Researcher: The target is an N-acetyltransferase domain-containing protein from Bacillota, and the binder is an 82-residue minibinder.

Target sequence: MSYQLQKAHPQDVPVIFEMILERDQWMKEKGITQWQDTHYLDIFPLSYYQQEQEKGNLFVLTDNKHNIIASAVVHDYDSNWHDHQPALYIHRLVSRPHLQGGSYFLKRIEDYARQLGKHYIRLDSMTSNQPLTQYYQKHGFIAVGECEEGLYQGTLRQKAISPQKRVSA

Starting binder: GIEELKNRALDLLDRDDKPTVRVKMGGKVYEMNKQQARGFIRVGFAALAARKSDAKRRAILEALDNSDDIEVVLAGVDGLMQ

Predicted structure:
């Protein structure tokens, strides 16, 4: 099975937000109150994803029938980072359960960042969310700082991108 | 109820014989596959559930209940999102 990373089409936005709502419901069922405590869906409503799609910042990982497996908002800037390094910044990562979509997304966005000449892929995650911390550590991200946005307290994480060896004729 | 109307819309979509459907969303028409159209329906009814009922939305729901045309139903779902 081969997954493709691409920019989301406008008609993908409802699927992406549906995935966000499903994750929210799953978290509630597990007693994880992170998004309720930070008012996440008020800050990142459907219109946020519509706007990010229009700006070309909404990415999807899809199968050969264009079924969406995972999605994120990806920027080439982030106000929580001050070192001016060329990087891609991953936000709002969400995936279908049981398909390892997040893992495939992180691999594909790393390859995309390399093609663009970026030095890092970067993100932040809620400091108190230990399963998510362990997830990013397993994927090779290291903690490099902290951030705050309203009630959100986050850890800044990055993964260095090794250059792809260029092959000349 | 509202849940019944959502399930009816999903059932109409599932019984549609085309691999894609045409959906008006935000003033434009899109070709949606079944996953995209399901997401559109579910998000539209979720938006309704998150808001207080009003006469406009009740009128849309009544119109949805009276149509078996999937494109008409999907247009009503767009109205719920506004």
């Amino acid at each position: 099975m081969s997954y493709q990373l691409q920019k989301a089409h406008p008609q993908d936005v409802p699927v992406i937000f549906e995935m966000i709502l499903e994750r929210d419901q799953w978290m509630k069922e597990k007693g994880i109150t992170q998004w309720q405590d930070t008012h996440y869906l008020d800050i990142f409503p459907l219109s946020y994803y519509q706007q990010e799609q229009e700006k070309g910042n909404l990415f999807v990982l899809t199968d050969n029938k264009h079924n969406i497996i995972a999605s994120a908002v990806v920027h080439d800037y982030d106000s929580n980072w001050h070192d001016h390094q060329p990087a891609l910044y991953i936000h709002r990562l969400v995936s279908r359960p049981h398909l390892q979509g997040g893992s495939y997304f992180l691999k594909r966005i790393e390859d995309y960042a390399r093609q663009l000449g970026k030095h890092y892929i970067r993100l932040d995650s809620m400091t108190s969310n230990q399963p998510l911390t362990q997830y990013y550590q397993k994927h090779g991200f290291i903690a490099v700082g902290e951030c705050e946005e309203g009630l959100y307290q986050g850890t800044l994480r990055q993964k260095a991108i090794s250059p792809q060896k260029r092959v000349s004729a | 109820g509202i849940e019944e109307l959502k399930n009816r819309a999903l059932d109409l979509l599932d019984r549609d014989d085309k691999p894609t459907v045409r959906v008006k969303m935000g003033g434009k028409v899109y070709e949606m596959n079944k996953q995209q159209a399901r997401g559109f329906i579910r998000v539209g009814f979720a938006a309704l559930a998150a808001r207080k009922s009003d006469a406009k939305r009740r009128a849309i729901l009544e119109a949805l209940d009276n149509s078996d045309d999937i494109e008409v139903v999907l247009a009503g779902v767009d109205g719920l999102m506004q």

Where does the binder sit?

Modeller: On a mostly helical surface. Target residues P10, P14, V15, F17 and L46 offer nonpolar contacts, alongside polar Q11, D12, E18 and Q50 and a loop carrying N67 and I68. All structures and outcomes here are computed rather than measured, so real binding may differ.

Researcher: Binder G39, in helix 2, only grazes target P14, V15 and E18. How would G39A change engagement?

Modeller: It is predicted to strengthen engagement. Alanine packs against all three, although binder Q35 loses its packing on target N67. The methyl probably fills a small gap, and alanine also suits a helix better. This variant becomes the template, the best design so far, on which later substitutions are made and judged.

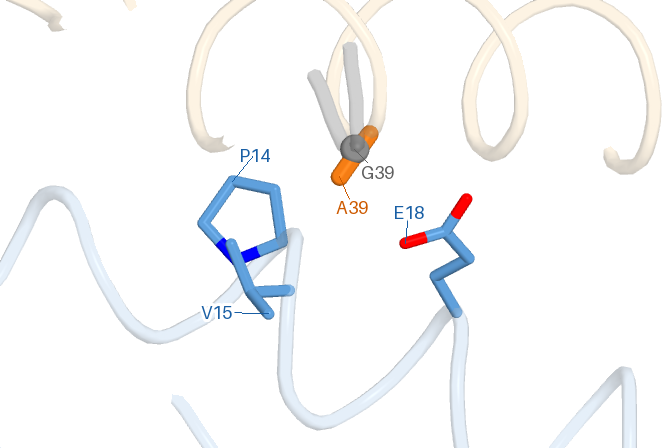
G39A beside target P14, V15 and E18, with the old side chain gray, the new one orange and target residues blue. These views use one predicted model apiece and draw its polar contacts as dashes; the description keeps to bonds found in a majority of the models.

Researcher: Binder G26 sits in a loop with no lasting target contact. I'm worried G26Q might wreck binding. Should I be?

Modeller: No, it seems to leave predicted binding alone. Glutamine hydrogen-bonds to target Q50, perhaps gaining little over bonding to water. The template keeps glycine.

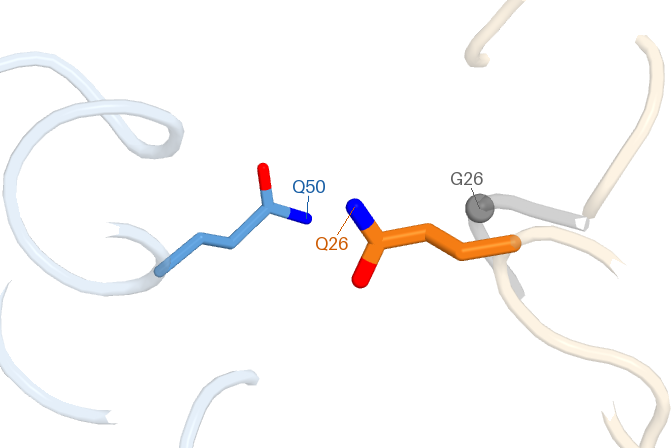
G26Q with target Q50.

Researcher: Binder Y30 rests on target P10 and Q11. Binder Q36 touches target Q11 and V15 and hydrogen-bonds to D12, while binder V43 meets target P14, F17, E18 and L46. Does combining Y30M, Q36M and V43A cost us anything?

Modeller: Yes, a great deal of predicted binding, and the binder can no longer be placed reliably. Lost packing and a lost hydrogen bond are plausible causes, but no single substitution can be blamed. The template stands.

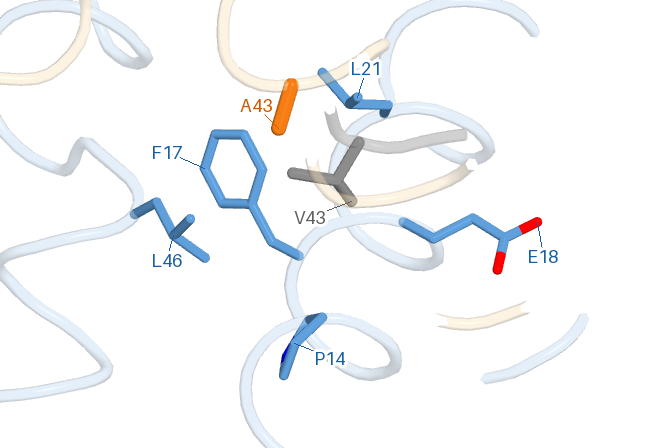
V43A with target P14, F17, E18, L21 and L46.

Researcher: Binder M25, in strand 1, lies against target P14. Claim: the M25Q variant and the template bind about equally. True or false?

Modeller: False; the variant is predicted to bind worse. Glutamine trades that packing for a hydrogen bond to the backbone of target P10. Nonpolar contact with the proline ring seems more valuable, so methionine stays.

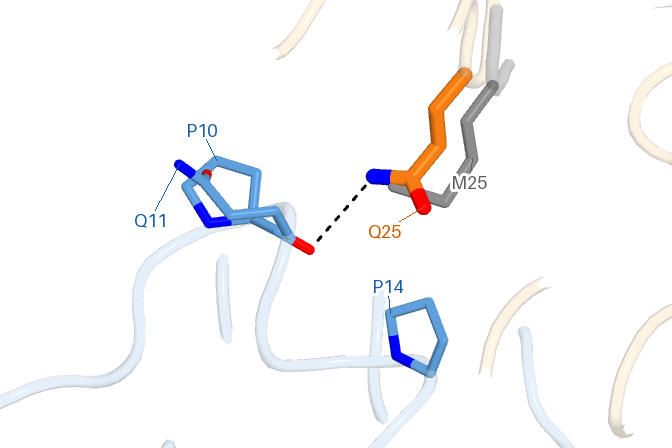
M25Q with target P10, Q11 and P14.

Researcher: Binder L61, in helix 3, has no consistent contact with the target. How would L61E change engagement?

Modeller: It greatly strengthens modelled engagement and joins the template. Glutamate makes no consistent contact either, and binder R42 loses a salt bridge it had in the template with target E22. The contacts don't explain this gain.

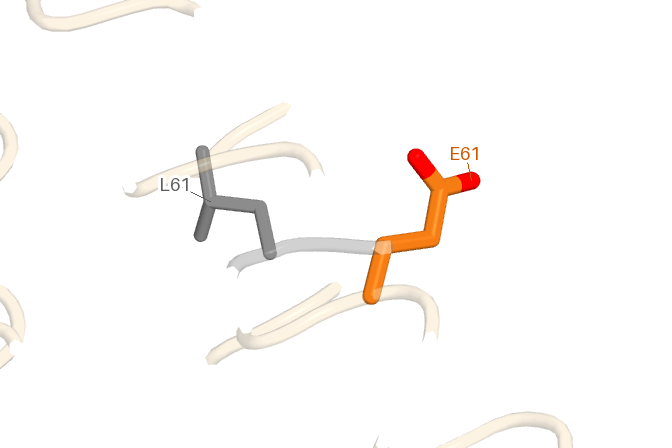
L61E, with no target residue near enough to draw.

Researcher: Binder M25 and Y30 now touch target P14 and P10 respectively, and binder M81 brushes target L46. Should I worry that M25Q, Y30D and M81N together might wreck binding?

Modeller: Yes, binding is predicted to worsen sharply, so none is kept. Binder Q25 still touches target P14 and bonds to P10's backbone. Binder D30 only skims target P10 and Q11, and binder N81 remains marginal at target L46. Losing the aromatic ring may add to the cost of M25Q, though this variant cannot separate them.

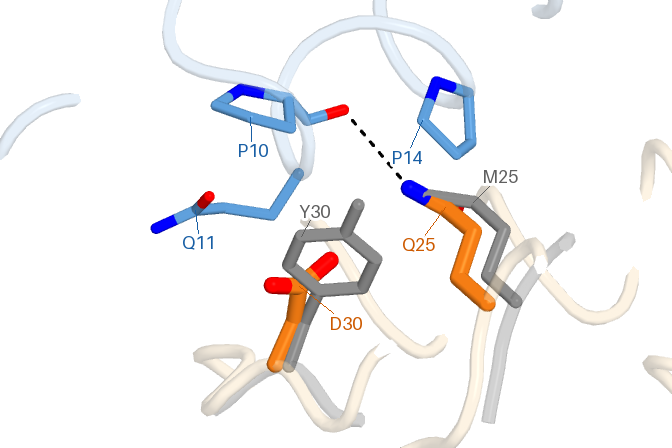
M25Q and Y30D with target P10, Q11 and P14.

Researcher: Binder V43, in helix 2, nestles among target P14, F17, E18 and L46. Does V43M cost us any binding?

Modeller: Yes, the predicted loss is large. Methionine retains target P14 and L46 but gives up F17 and E18. Compact, branched valine probably fits this spot better than a long chain, and it stays.

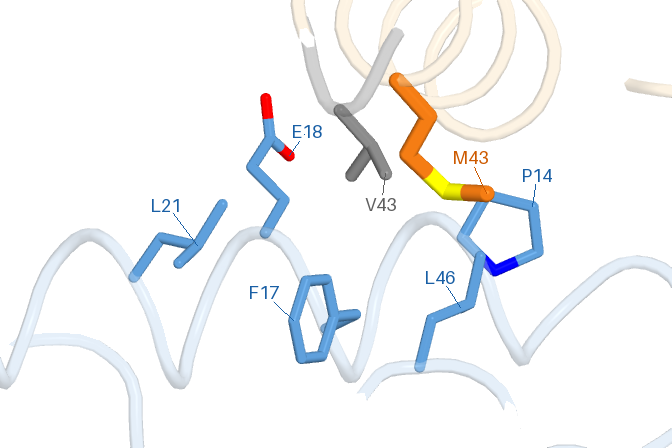
V43M with target P14, F17, E18, L21 and L46.

Researcher: Binder R42 forms a salt bridge with target E18, binder V43 fills that same spot, and binder M81 grazes target L46. Claim: a variant with R42M, V43F and M81H binds about as well as the template. True or false?

Modeller: False; it is expected to bind far worse. Binder M42 and H81 hold no stable contact, while F43 meets target P14, F17, E18 and L21. Binder M25 and F40 leave target P14, and binder A39 leaves target E18. Binder N33 gains bonds to the backbone of target K65 and H66, and binder R38 pairs with target E18. The bulky ring may shift the whole binder, but its effect isn't isolated. The template is unchanged.

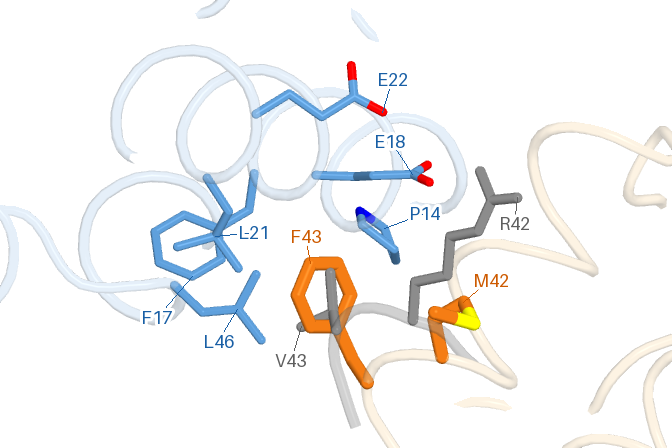
V43F and R42M with target P14, F17, E18, L21, E22 and L46.

Researcher: Binder M25 and Y30 cover target P14 and P10, and binder Q36 contacts target Q11, D12 and V15. How would M25V, Y30F and Q36P together change engagement?

Modeller: They severely weaken predicted engagement, leaving no trustworthy bound arrangement, and are dropped. Proline could disrupt helix 2 and cannot replace glutamine's hydrogen bond, though the other substitutions may contribute.

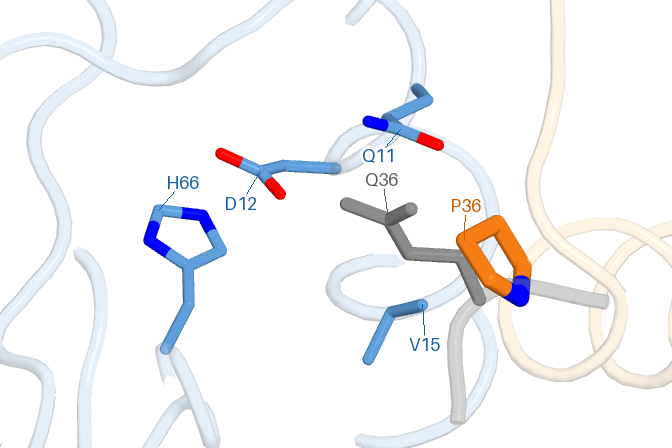
Q36P with target Q11, D12, V15 and H66.

Researcher: Binder loop residues D16 and G26 lack stable target contacts, and M81, in helix 4, just reaches target L46. I'm worried that D16N, G26Q and M81L might wreck binding. Should I be?

Modeller: No, they are predicted to enhance it, and all three enter the template. Binder L81 packs against target L46, binder Q26 both touches and hydrogen-bonds to target Q50, and binder N16 makes no lasting contact. Since G26Q alone was neutral earlier, leucine's packing is a tempting explanation, but the credit belongs to the set.

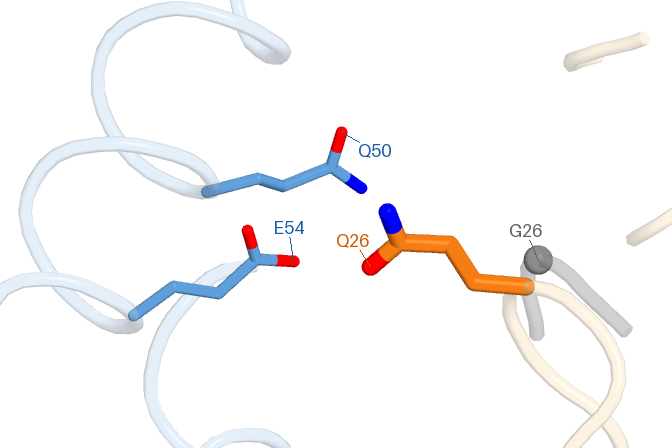
G26Q with target Q50 and E54.

Researcher: Binder E31, in strand 2, now has only glancing contact with target Q11. Does E31V cost us anything?

Modeller: No cost; predicted binding holds. Valine's backbone hydrogen-bonds to target Q11, and binder R42 gains a salt bridge with target E22. A backbone bond needs no particular side chain, which may explain the tolerance. The template retains glutamate.

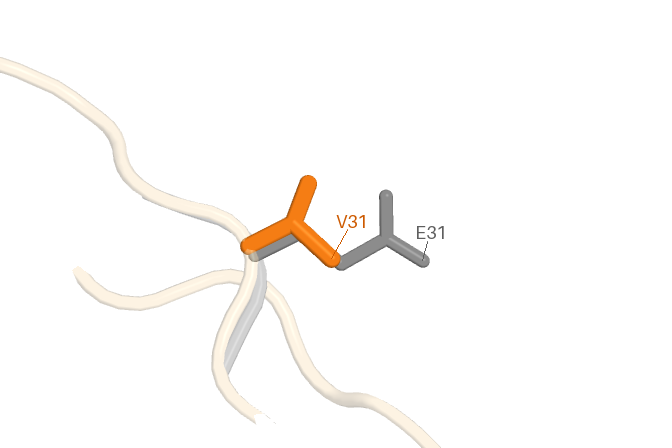
E31V, with no target residue close enough to show.

Researcher: Binder Q36, in helix 2, lies against target Q11 and V15 and hydrogen-bonds to D12. Claim: the Q36L variant and the template bind about equally. True or false?

Modeller: False; modelled binding is far worse, with no dependable placement of the binder. Leucine cannot bond to target D12 as the amide does. That likely matters, and it fits the losses in variants carrying methionine or proline here. Glutamine stays.

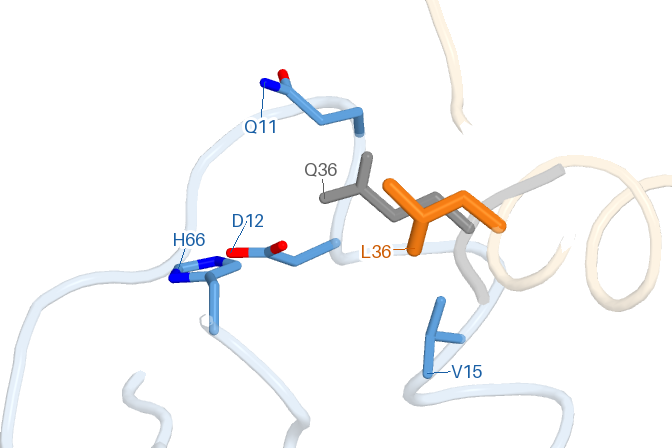
Q36L with target Q11, D12, V15 and H66.

Researcher: Binder Q26 touches and hydrogen-bonds to target Q50. How would Q26S change engagement?

Modeller: It leaves predicted engagement about unchanged. Serine keeps the hydrogen bond without the packing, and binder R42 picks up a salt bridge with target E22. Side-chain length seems to matter little here, and the template keeps glutamine.

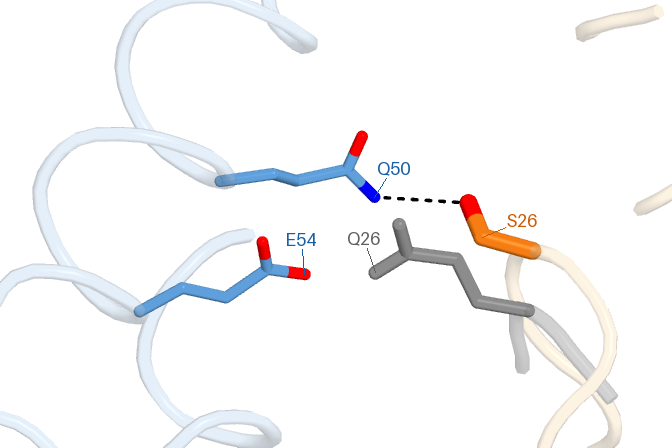
Q26S with target Q50 and E54.

Researcher: Binder M25 still rests on target P14. Should I worry about M25F wrecking binding?

Modeller: Yes, in that binding is predicted to worsen. Phenylalanine keeps target P14 and adds L46, so the contacts alone don't explain it. A rigid ring may fit less comfortably than flexible methionine, which stays.

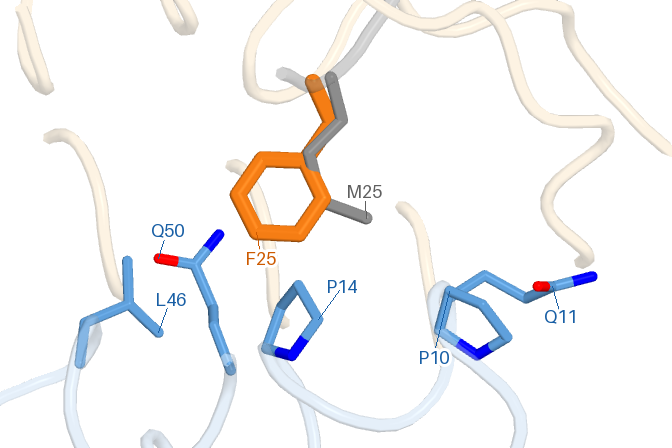
M25F with target P10, Q11, P14, L46 and Q50.

Researcher: Binder M25 touches target P14, and binder Y30 touches target P10 and Q11. Binder Q35 meets target V15 and hydrogen-bonds to N67 and the I68 backbone. Does combining M25V, Y30W and Q35E cost us anything?

Modeller: Yes, computed binding falls steeply, and the template stands. Binder W30 covers target P10, Q11 and P14. Binder E35 keeps its contacts with target V15 and I68 but swaps the N67 bond for a salt bridge with R96. Meanwhile, binder V25 loses hold of the target and binder Q26 lets go of target Q50. Those losses may outweigh the gains, though no substitution is isolated.

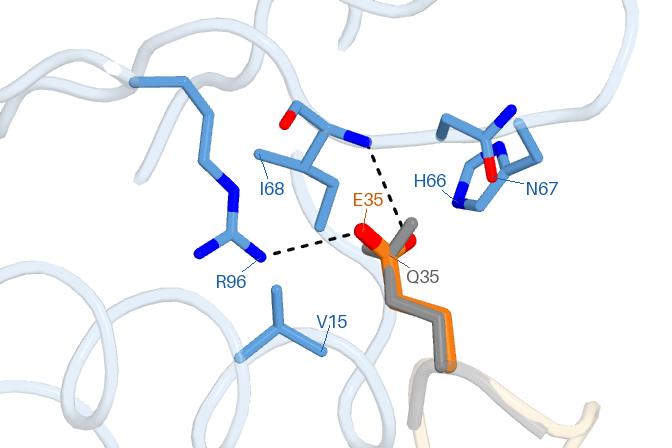
Q35E with target V15, H66, N67, I68 and R96.

Researcher: Which design is best overall?

Modeller: The one carrying D16N, G26Q, G39A, L61E and M81L. It is predicted to bind far better than the start, with a confidently modelled interface.

Final binder: GIEELKNRALDLLDRNDKPTVRVKMQGKVYEMNKQQARAFIRVGFAALAARKSDAKRRAIEEALDNSDDIEVVLAGVDGLLQ

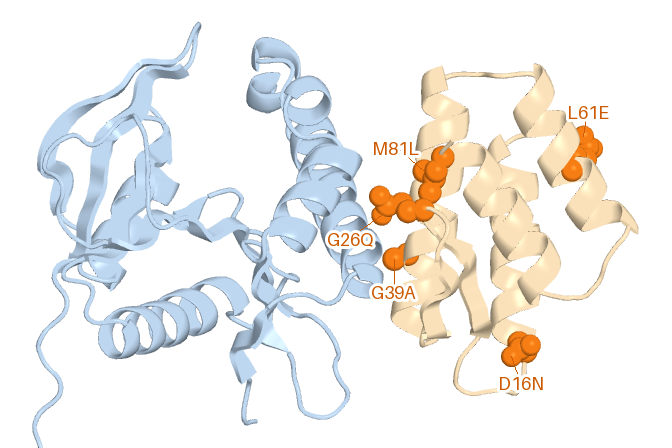
The final complex, with the target pale blue, the binder pale orange and side chains that differ from the start as orange spheres.

Researcher: What does this target want from a binder?

Modeller: The predictions favor a closely fitted helix 2: binder Q36 offering an amide to target D12, a small alanine at 39 against target P14, V15 and E18, and a compact valine at 43. They also favor flexible, nonpolar methionine at binder position 25.

Binder Y30 and F40 supply aromatic packing on the target's prolines, binder Q35 bonds to the target loop, and binder R42 pairs with target E18, though none was changed alone. Binder L81 is favored only as part of a set, and E61 for reasons the contacts don't reveal. Binder positions 26 and 31 appear tolerant.

The predictions argue against replacing the binder's amide at 36, lengthening the side chain at 43, or putting glutamine or phenylalanine at 25, even where the substitution adds a new contact.